# Swapping side chains on a minibinder for a response regulator receiver domain

The target is a response regulator receiver domain-containing protein from unclassified Novosphingobium, and the binder is a minibinder of 63 residues.

Target sequence: MARVLLVEDEFLVRQLAADELSDAGHDVTEAENGDSAYQILLGQQPFDLVMTDIRMPGALDGWALGAEALRLRPSLAVVYSSGFSTEIRPLTERERMLPKPYRMNQLVDMVDALLGGGS

Starting binder: SSELRDLMRKMAEHYLAEGKEVITKAEVMEFVRKNDPKFADLISKGLTKPVDVSLIYVAAQPP

In silico complex, binder last:
């Protein structure tokens, strides 16, 4: 089971993803934007994975948030949710891309693969 | 919950059948209040932006 920081500004998408990850047995903490997620990561709460949209309003987009998350906590895994026409970037072995639109079983399978591969 | 997922799937099906790609908060609330009003307060307080109907449709499919 993973401790997931779910960063998604779209309320309904965030609720559906949080519900599905919780139903799969994960511990989910929600954030509405990169700035809020960054403040959570500065705190003491442990996480195994950050899932974030790439394009979010505010000071931190998903690329910046992922980079900061890994800087603060090098053992994290990161899943980037890409929208239509998102620029492709080189990813480390700790990072994955999940194109939108996605089914929730794709999300769960990707989370399980990232964390199962880490043991 | 499966109840929220089912509501959102039905909503997405409804508005896709009308040919809508993006719906307003008012359109979401109209559907929610009519079809499962126990979610109305939660969604009204949380939803601040228009909704991409196709994204919700895919996200709300059963596993």
């Amino acid at each position: 089971m993973a401790r997931v920081l779910l960063v998604e500004d779209e309320f309904l998408v965030r609720q559906l993803a949080a519900d599905e990850l919780s139903d799969a047995g994960h511990d989910v903490t929600e954030a509405e934007n990169g700035d809020s997620a960054y403040q959570i990561l500065l705190g003491q709460q442990p996480f195994d994975l950050v899932m974030t949209d790439i394009r979010m309003p505010g000071a931190l987009d998903g690329w910046a948030l992922g980079a900061e998350a890994l800087r603060l906590r090098p053992s994290l895994a990161v899943v980037y949710s890409s929208g239509f026409s998102t620029e492709i970037r080189p990813l480390t072995e700790r990072e994955r891309m999940l194109p939108k639109p996605y089914r929730m079983n794709q999300l769960v399978d990707m989370v399980d693969a990232l964390l199962g591969g880490g043991s | 919950s499966s109840e929220l997922r089912d509501l959102m799937r039905k909503m997405a099906e409804h508005y896709l059948a009308e040919g809508k790609e993006v719906i307003t908060k008012a359109e979401v609330m109209e559907f929610v209040r009519k079809n499962d009003p126990k979610f109305a307060d939660l969604i009204s307080k949380g939803l601040t932006k228009p909704v991409d109907v196709s994204l919700i449709y895919v996200a709300a499919q059963p596993p």

Every structure and every verdict on binding below is computed; nothing here has been measured in a lab.

1. The first candidate carries p.Lys49Asn and p.Ile56Trp. In the template, Lys49 sits in a binder loop and forms a salt bridge with the target's Asp9, while Ile56, on helix 4, rests against the target's Leu12. My guess is that this pair weakens binding, and by a large margin. The prediction no longer settles on a trustworthy placement for the binder, so the new contacts can't be read. Tryptophan is much bulkier than isoleucine and may not fit against Leu12, but asparagine also gives up a charge facing Asp9, and the two effects can't be separated. The template stays as it was.

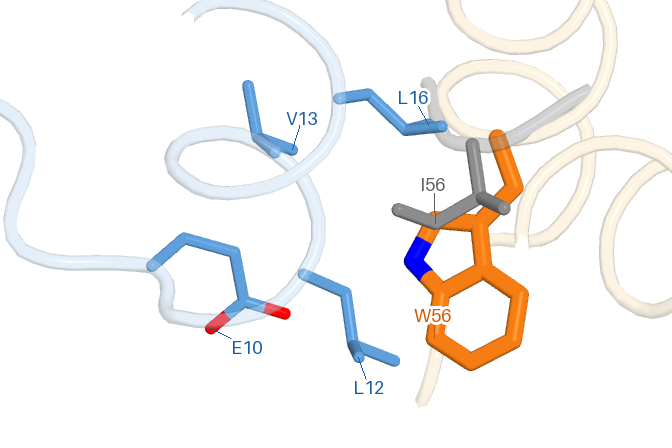
The p.Ile56Trp swap, with the old side chain in gray, the new one in orange and the target's Glu10, Leu12, Val13 and Leu16 in blue. Dashes in these pictures mark polar contacts in a single prediction; the text goes by what most predictions agree on, which may be fewer bonds.

2. Next come p.Met11Glu, on helix 1, and p.Gly46Pro, on helix 3. Met11 only grazes the target's Leu12, and Gly46 has an equally light touch on Phe11. Together the swaps are likely, relative to the template, to be strongly detrimental to binding the target. Again the predicted binder has no dependable position. Proline is a poor fit inside most helices, which may be part of the trouble, though glutamate also puts a charge near a greasy leucine. Neither swap is kept.

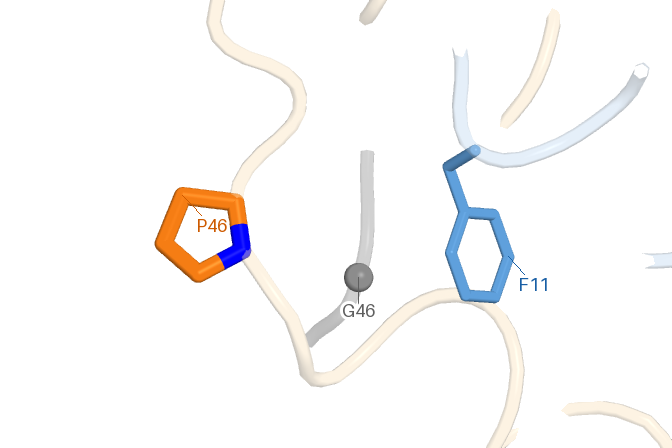
The p.Gly46Pro swap near the target's Phe11, with the variant laid onto the earlier design's pose.

3. This candidate makes four swaps: p.Ile43Leu and p.Gly46Ser on helix 3, and p.Pro50His and p.Gln61Tyr in loops. Before the change, Ile43 packs against the target's Leu12 and Gln61 against its Arg103, while Gly46 and Pro50 make slight contact with Phe11 and Glu10. Predicted affinity after the four swaps stands far below that of the template. The binder's placement is lost once more. Isoleucine and leucine are close in size and greasiness, so nothing obvious points to a culprit. The template carries on unchanged.

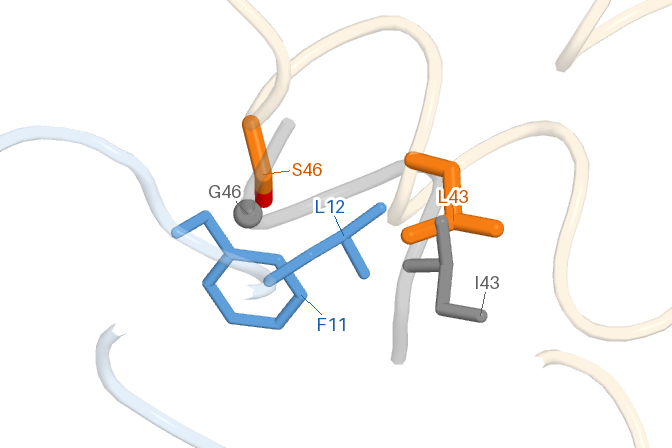
The p.Ile43Leu and p.Gly46Ser swaps beside the target's Phe11 and Leu12.

4. Two neighbors near the end of the binder change here, p.Ala60Tyr and p.Gln61Asp. Ala60, on helix 4, lightly touches the target's Leu16, and Gln61, in the loop that follows, lies against Arg103. Following these swaps, this binder is expected to bind the target much more weakly. No reliable pose remains to inspect. An acid facing Arg103 should be attractive on charge alone, so charge does not explain the drop; the large tyrosine in place of a tiny alanine is one suspect. The template is not updated.

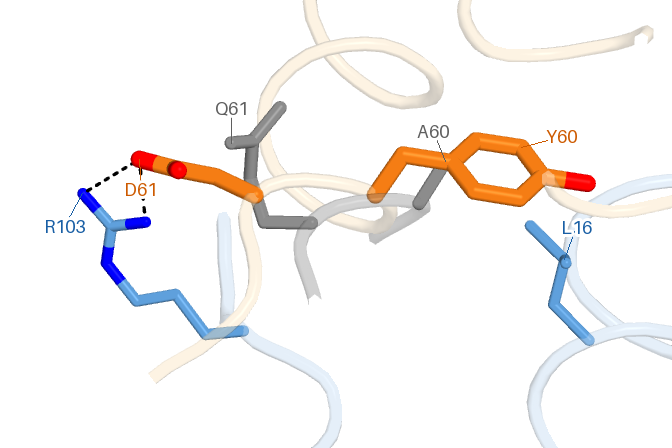
The p.Ala60Tyr and p.Gln61Asp swaps, with the target's Leu16 and Arg103.

5. Position 46 on helix 3 returns with p.Gly46Asn, joined by p.Ser54Gln on helix 4. Gly46 has its faint contact with the target's Phe11, and Ser54 has no steady contact at all. With both swaps in place, the binder is predicted to outperform the template. Asn46 now packs against Phe11, and Gln54 reaches far enough to brush Pro101. The likely reason is simple reach, since both new side chains are larger than the ones they replace. Asn46 and Gln54 are carried forward as part of the new template.

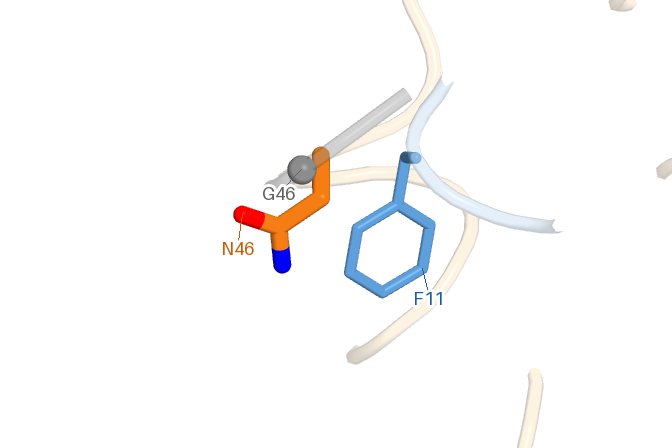
The p.Gly46Asn swap beside the target's Phe11.

6. The candidate pairs p.Leu42Phe with p.Asn46Ile, both on helix 3. In the template, both old residues pack against the target's Phe11. My guess is that the pair weakens binding severely. The predicted pose falls apart, leaving no contacts to compare. Both new side chains are greasy, as is Phe11, so a plain reading of the chemistry doesn't account for the result. Leu42 and Asn46 remain.

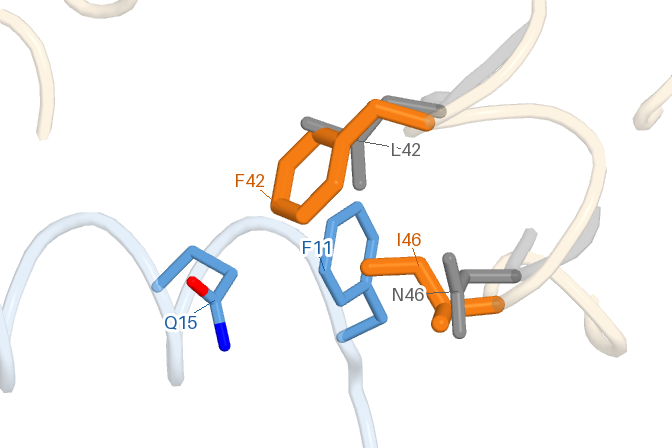
The p.Leu42Phe and p.Asn46Ile swaps, with the target's Phe11 and Gln15.

7. Now p.Val58Glu, on helix 4, is combined with p.Pro62Arg, in the final loop. Val58 packs against the target's Pro101, Tyr102 and Arg103, and the backbone of Pro62 makes a hydrogen bond to Arg103. The combination is likely, relative to the template, to be detrimental to binding the target. Glu58 does gain a salt bridge with Arg103, but it loses Tyr102, and Arg62 has no steady contact. The new charge pair probably doesn't repay what is lost across the two positions. The template stands.

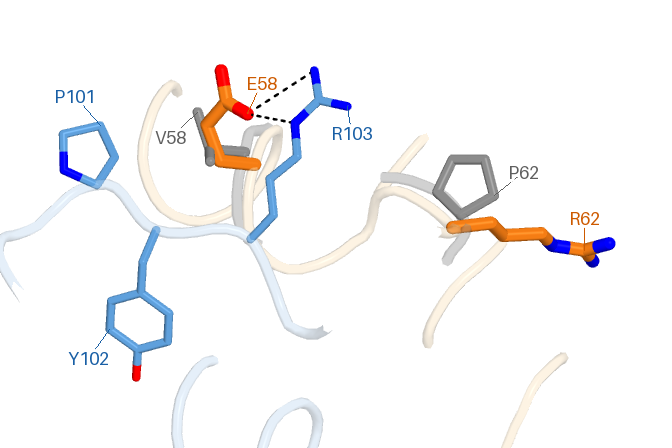
The p.Val58Glu and p.Pro62Arg swaps near the target's Pro101, Tyr102 and Arg103.

8. Here the swaps are p.Thr24Ser, in a loop, and p.Ala40Val, on helix 3. Neither old residue has a steady contact with the target. Predicted affinity after the two swaps stands about level with that of the template. The new residues don't touch the target either, which is the likely reason so little changes. With no gain to bank, the template keeps Thr24 and Ala40.

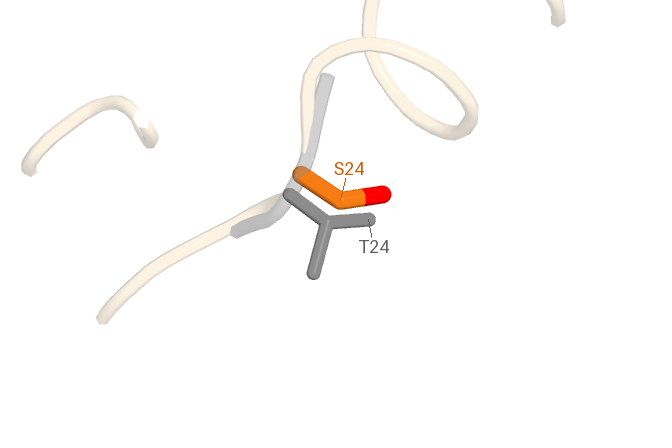
The p.Thr24Ser swap, where no target residue is close enough to be drawn.

9. Glutamate is tried at position 58 again, as p.Val58Glu, this time with p.Val51Ile in a loop. Val51 packs against the target's Leu12, while Val58 covers Pro101, Tyr102 and Arg103. Following the two swaps, this binder is expected to bind the target more weakly. Ile51 holds Leu12 and adds Glu10. Glu58 pairs with Arg103 but otherwise keeps only its packing on Pro101, and the backbone hydrogen bond from Pro62 disappears. As before, a salt bridge seems a poor trade for lost packing. Both valines stay.

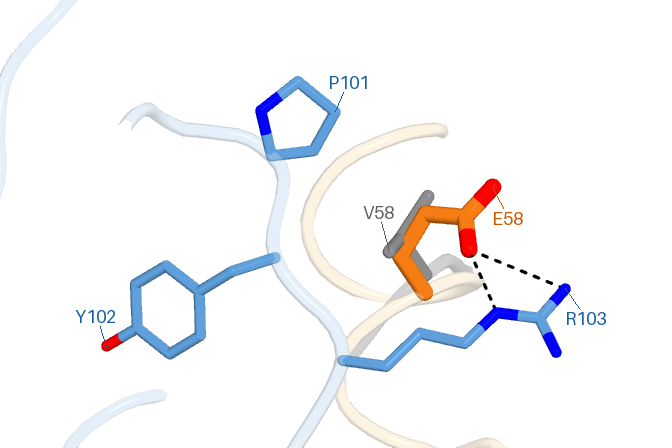
The p.Val58Glu swap, with the target's Pro101, Tyr102 and Arg103.

10. Attention moves to the start of the binder with p.Ser1Thr, in a loop, and p.Leu4Glu, on helix 1. The backbone of Ser1 makes a hydrogen bond to the target's Asp19, and Leu4 lightly touches Gln15 and Asp19. With these swaps in place, the binder is predicted to underperform the template. Thr1 keeps only a faint contact with Asp19, and Glu4 sits close to that same residue. Two negative charges repel, which probably contributes. The template is left alone.

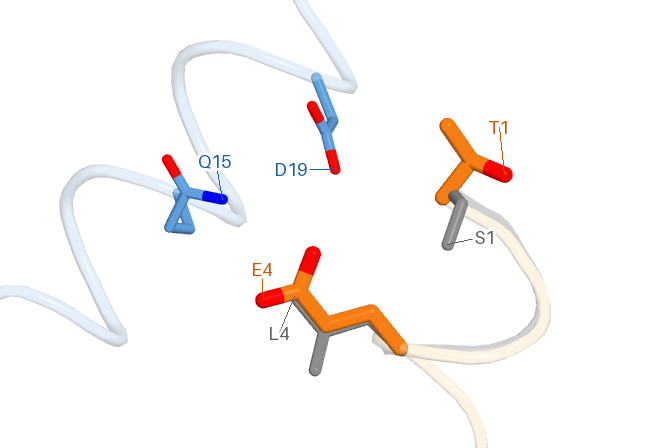
The p.Ser1Thr and p.Leu4Glu swaps near the target's Gln15 and Asp19.

11. The next pair is p.Leu42Trp on helix 3 and p.Val58Leu on helix 4. Leu42 packs against the target's Phe11, and Val58 against Pro101, Tyr102 and Arg103. My guess is that the pair weakens binding. Trp42 keeps Phe11 and adds Gln15, and the binder's Leu4, Met8 and Ala59 all gain contact with Leu16. Leu58, however, keeps only Pro101. That loss may matter, but the contacts as a whole don't clearly explain the result. Neither swap goes forward.

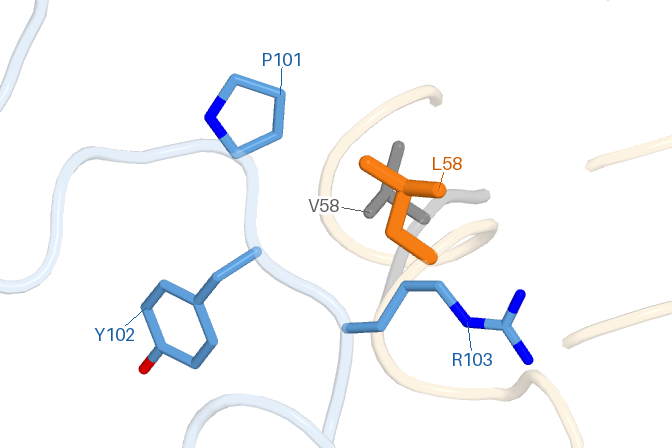
The p.Val58Leu swap beside the target's Pro101, Tyr102 and Arg103.

12. Position 1 changes again, as p.Ser1Ile, alongside p.Arg5Lys on helix 1. Ser1 offers its backbone hydrogen bond to the target's Asp19, while Arg5 packs against Leu16 and forms a salt bridge with Glu20. The pair is likely, relative to the template, to be detrimental to binding the target. Lys5 keeps both of the old contacts. Ile1 packs against Asp19 but loses the hydrogen bond, and a greasy side chain is a poor partner for a charged one, so position 1 is the likelier weak point. Ser1 and Arg5 stay.

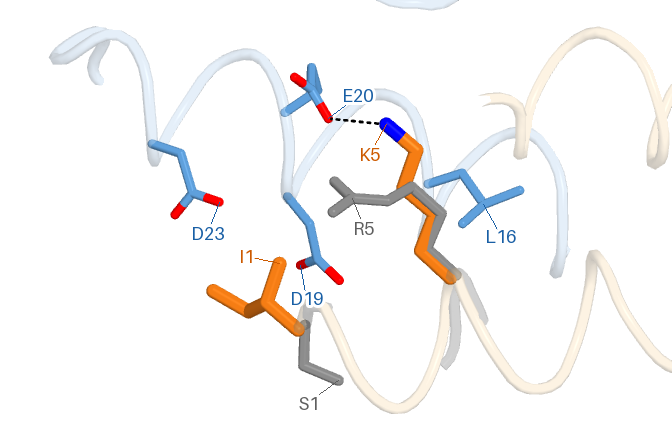
The p.Ser1Ile and p.Arg5Lys swaps, with the target's Leu16, Asp19, Glu20 and Asp23.

13. This candidate combines p.Lys49Val, in a loop, with p.Leu55Phe, on helix 4. Lys49 holds its salt bridge with the target's Asp9, and Leu55 packs against Val13, Lys100 and Pro101. Predicted affinity after the swaps stands above that of the template. Val49 packs against Glu10 instead, and Phe55 keeps all its old neighbors while adding Tyr102. The larger aromatic ring probably helps by covering more surface. The gain comes despite two lost salt bridges, Lys49's and the one between Arg5 and Glu20. Val49 and Phe55 join the template.

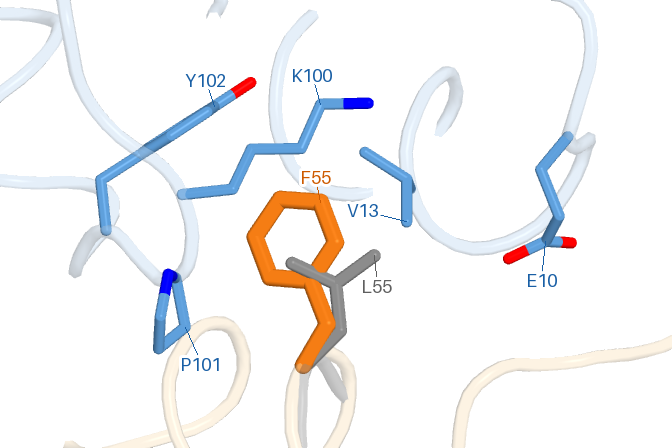
The p.Leu55Phe swap among the target's Glu10, Val13, Lys100, Pro101 and Tyr102.

14. Next, p.Val49Lys restores the original lysine, and p.Val58Tyr puts an aromatic ring on helix 4. Val49 packs against the target's Glu10, and Val58 still spans Pro101, Tyr102 and Arg103. Following these swaps, this binder is expected to bind the target more weakly. Salt bridges return, from Lys49 to Asp9 and from Arg5 to Glu20, yet Tyr58 touches only Pro101. Lost packing at position 58 is a plausible cause, though the lysine may share the blame. The template keeps both valines.

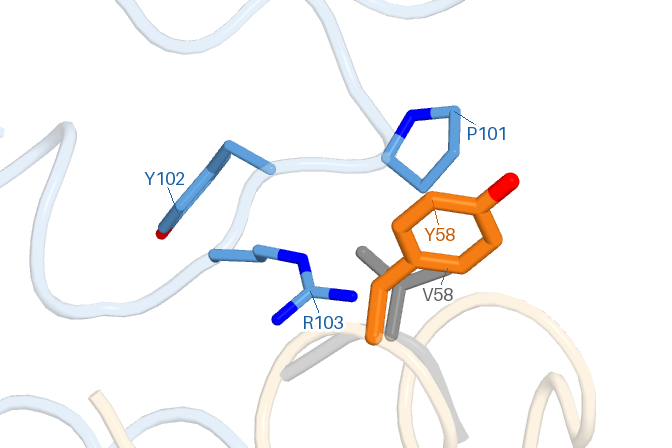
The p.Val58Tyr swap near the target's Pro101, Tyr102 and Arg103.

15. The pair here is p.Ala59Arg, on helix 4, and p.Gln61Phe, in the loop after it. Ala59 lies close to the target's Leu16, Tyr102 and Met104 with only light contact, and Gln61 packs against Arg103. With both swaps in place, the binder is predicted to underperform the template badly. Its position on the target can no longer be trusted. A long, charged arginine is an awkward replacement for a small alanine among mostly greasy neighbors, which may be the reason. Both old residues remain.

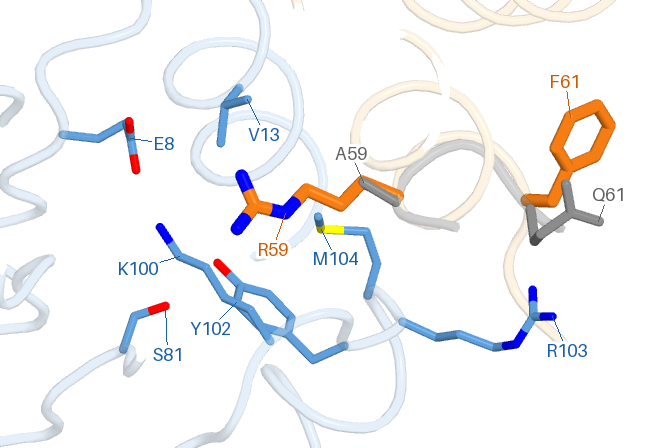
The p.Ala59Arg and p.Gln61Phe swaps, with nearby target residues including Val13, Tyr102, Arg103 and Met104.

16. Two loop positions change, p.Val49Phe and p.Gln61Arg. Val49 packs against the target's Glu10, and Gln61 against Arg103. My guess is that the two swaps together weaken binding by a wide margin. Phe49 touches both Asp9 and Glu10, but Ile56 loses its packing on Leu12. Arg61 now sits close to Arg103, and the repulsion between two positive charges is a likely contributor. The template doesn't move.

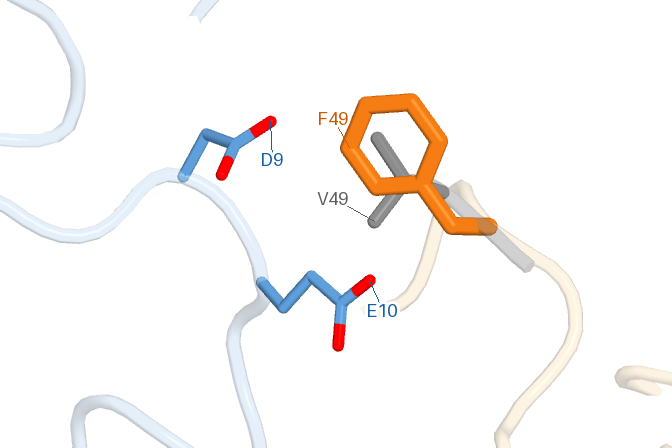
The p.Val49Phe swap beside the target's Asp9 and Glu10.

17. The loops change again with p.Leu47His and p.Gln61Asn. Leu47 lightly touches the target's Glu10, Phe11 and Leu12, and Gln61 packs against Arg103. The pair is likely, relative to the template, to be strongly detrimental to binding the target. His47 packs against Asp9, its backbone bonds to that of Phe11, and Arg5 regains its salt bridge with Glu20. Against that, Val51 and Ile56 both lose Leu12, Pro62 loses its hydrogen bond, and the shorter Asn61 barely reaches Arg103. The lost greasy contact with Leu12 is probably costly. Leu47 and Gln61 stay.

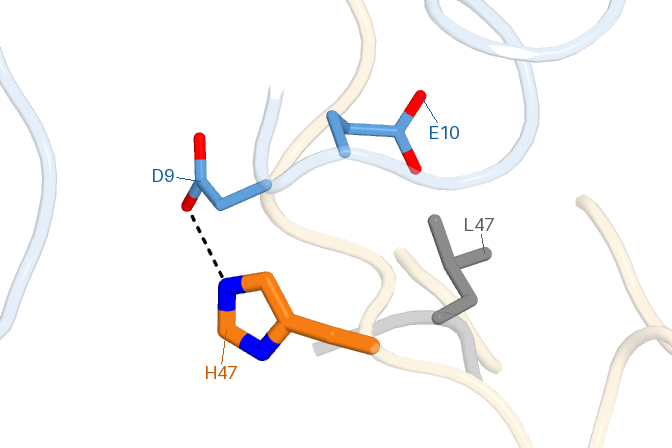
The p.Leu47His swap near the target's Asp9 and Glu10, with the old binder laid onto the new pose.

18. Four swaps arrive together: p.Ser1Lys in a loop, p.Arg5Ile on helix 1, and p.Leu42Val and p.Asn46Val on helix 3. Ser1 has its backbone hydrogen bond to the target's Asp19, Arg5 packs against Leu16, and Leu42 and Asn46 both pack against Phe11. Predicted affinity after the four swaps stands far below that of the template. Lys1 gains a salt bridge with Asp23, while Ile5 and Val46 keep their neighbors. But Val42 has no steady contact, perhaps because it is shorter than leucine, and Ile43 loses Leu12. The template is retained.

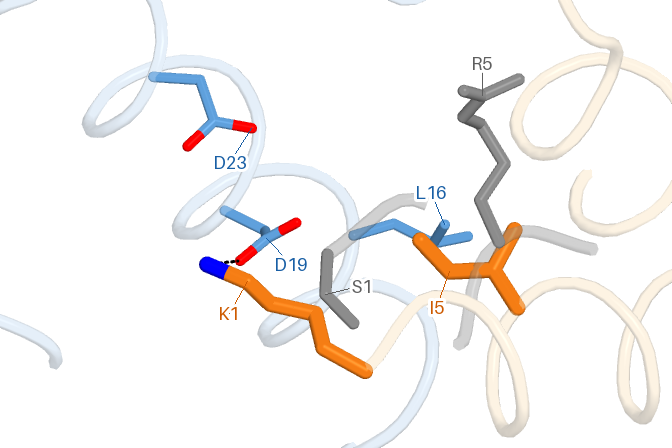
The p.Ser1Lys and p.Arg5Ile swaps, with the target's Leu16, Asp19 and Asp23.

19. Another set of four combines p.Phe39Met on helix 3, p.Phe55Gln and p.Val58Tyr on helix 4, and p.Gln61Glu in the final loop. Phe39 has no steady contact. Phe55 packs against the target's Val13, Lys100, Pro101 and Tyr102, Val58 against Pro101, Tyr102 and Arg103, and Gln61 against Arg103. Following these swaps, this binder is expected to bind the target more strongly. Gln55 gives up Val13 and Lys100, but its side chain makes a hydrogen bond to the backbone of Tyr102. Tyr58 packs against Pro101 and Arg103, and Glu61 adds a salt bridge to its packing on Arg103. That pairing of opposite charges probably helps, though no single swap can claim the gain. All four are carried forward.

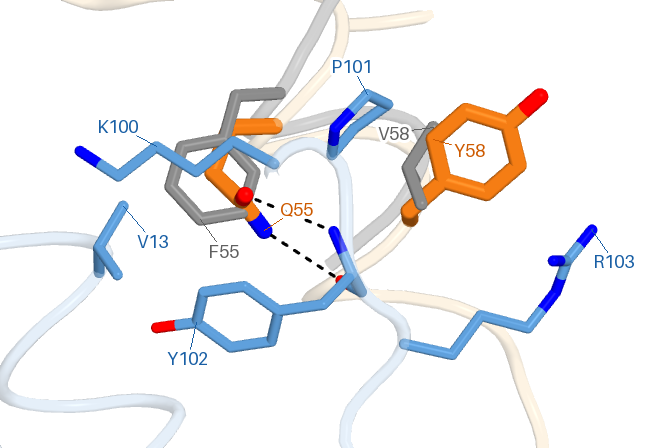
The p.Phe55Gln and p.Val58Tyr swaps, with the target's Val13, Lys100, Pro101, Tyr102 and Arg103.

This last candidate is the best overall, and it is predicted to bind far more strongly than the starting design.

Final binder: SSELRDLMRKMAEHYLAEGKEVITKAEVMEFVRKNDPKMADLISKNLTVPVDVQQIYYAAEPP

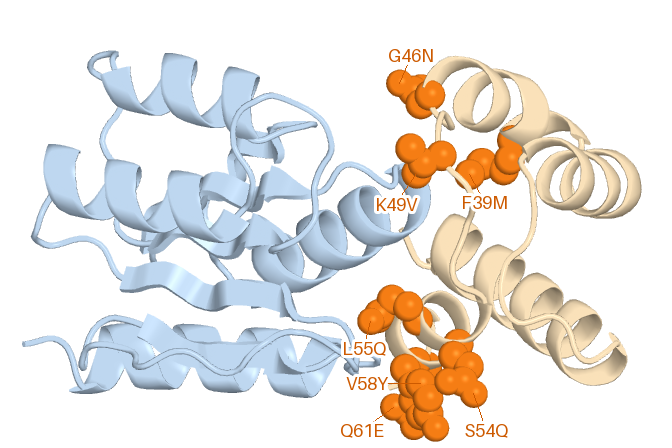
The whole final complex, with the target in pale blue, the binder in pale orange and the side chains that differ from the start shown as orange spheres.

What does this target want from a binder? The predictions favor a greasy center, where Met8, Ile43, Val51 and Ile56 meet the target's Leu12, Met8 also reaches Leu16, and Leu42 covers Phe11. Candidates that lost part of the contact with Leu12 did badly, and none of the replacements tried at these positions was carried forward. Beside Leu42, position 46 seems to suit asparagine; proline is best avoided in that helix.

Around the target's Pro101, Tyr102 and Arg103, the predictions favor packing first and charge second. Glutamate at position 58 fell short in both pairs that used it, despite its salt bridge. Tyrosine there lost with one set of partners and won with another, so its value appears to depend on its surroundings. At position 55, both phenylalanine and glutamine appear in improved candidates. At position 61, glutamate looks best placed to pair with Arg103, arginine looks like a poor choice, and aspartate shows that negative charge alone is no guarantee.

At the edges, the advice is more tentative. Serine at position 1 keeps a backbone hydrogen bond to Asp19 that threonine, isoleucine and lysine all lost, and an acid at position 4 risks repelling that same aspartate. Valine at position 49 appears to serve at least as well as the lysine it replaced, even without a salt bridge to Asp9. Since nearly every swap was tried alongside others, these are leanings to test one at a time.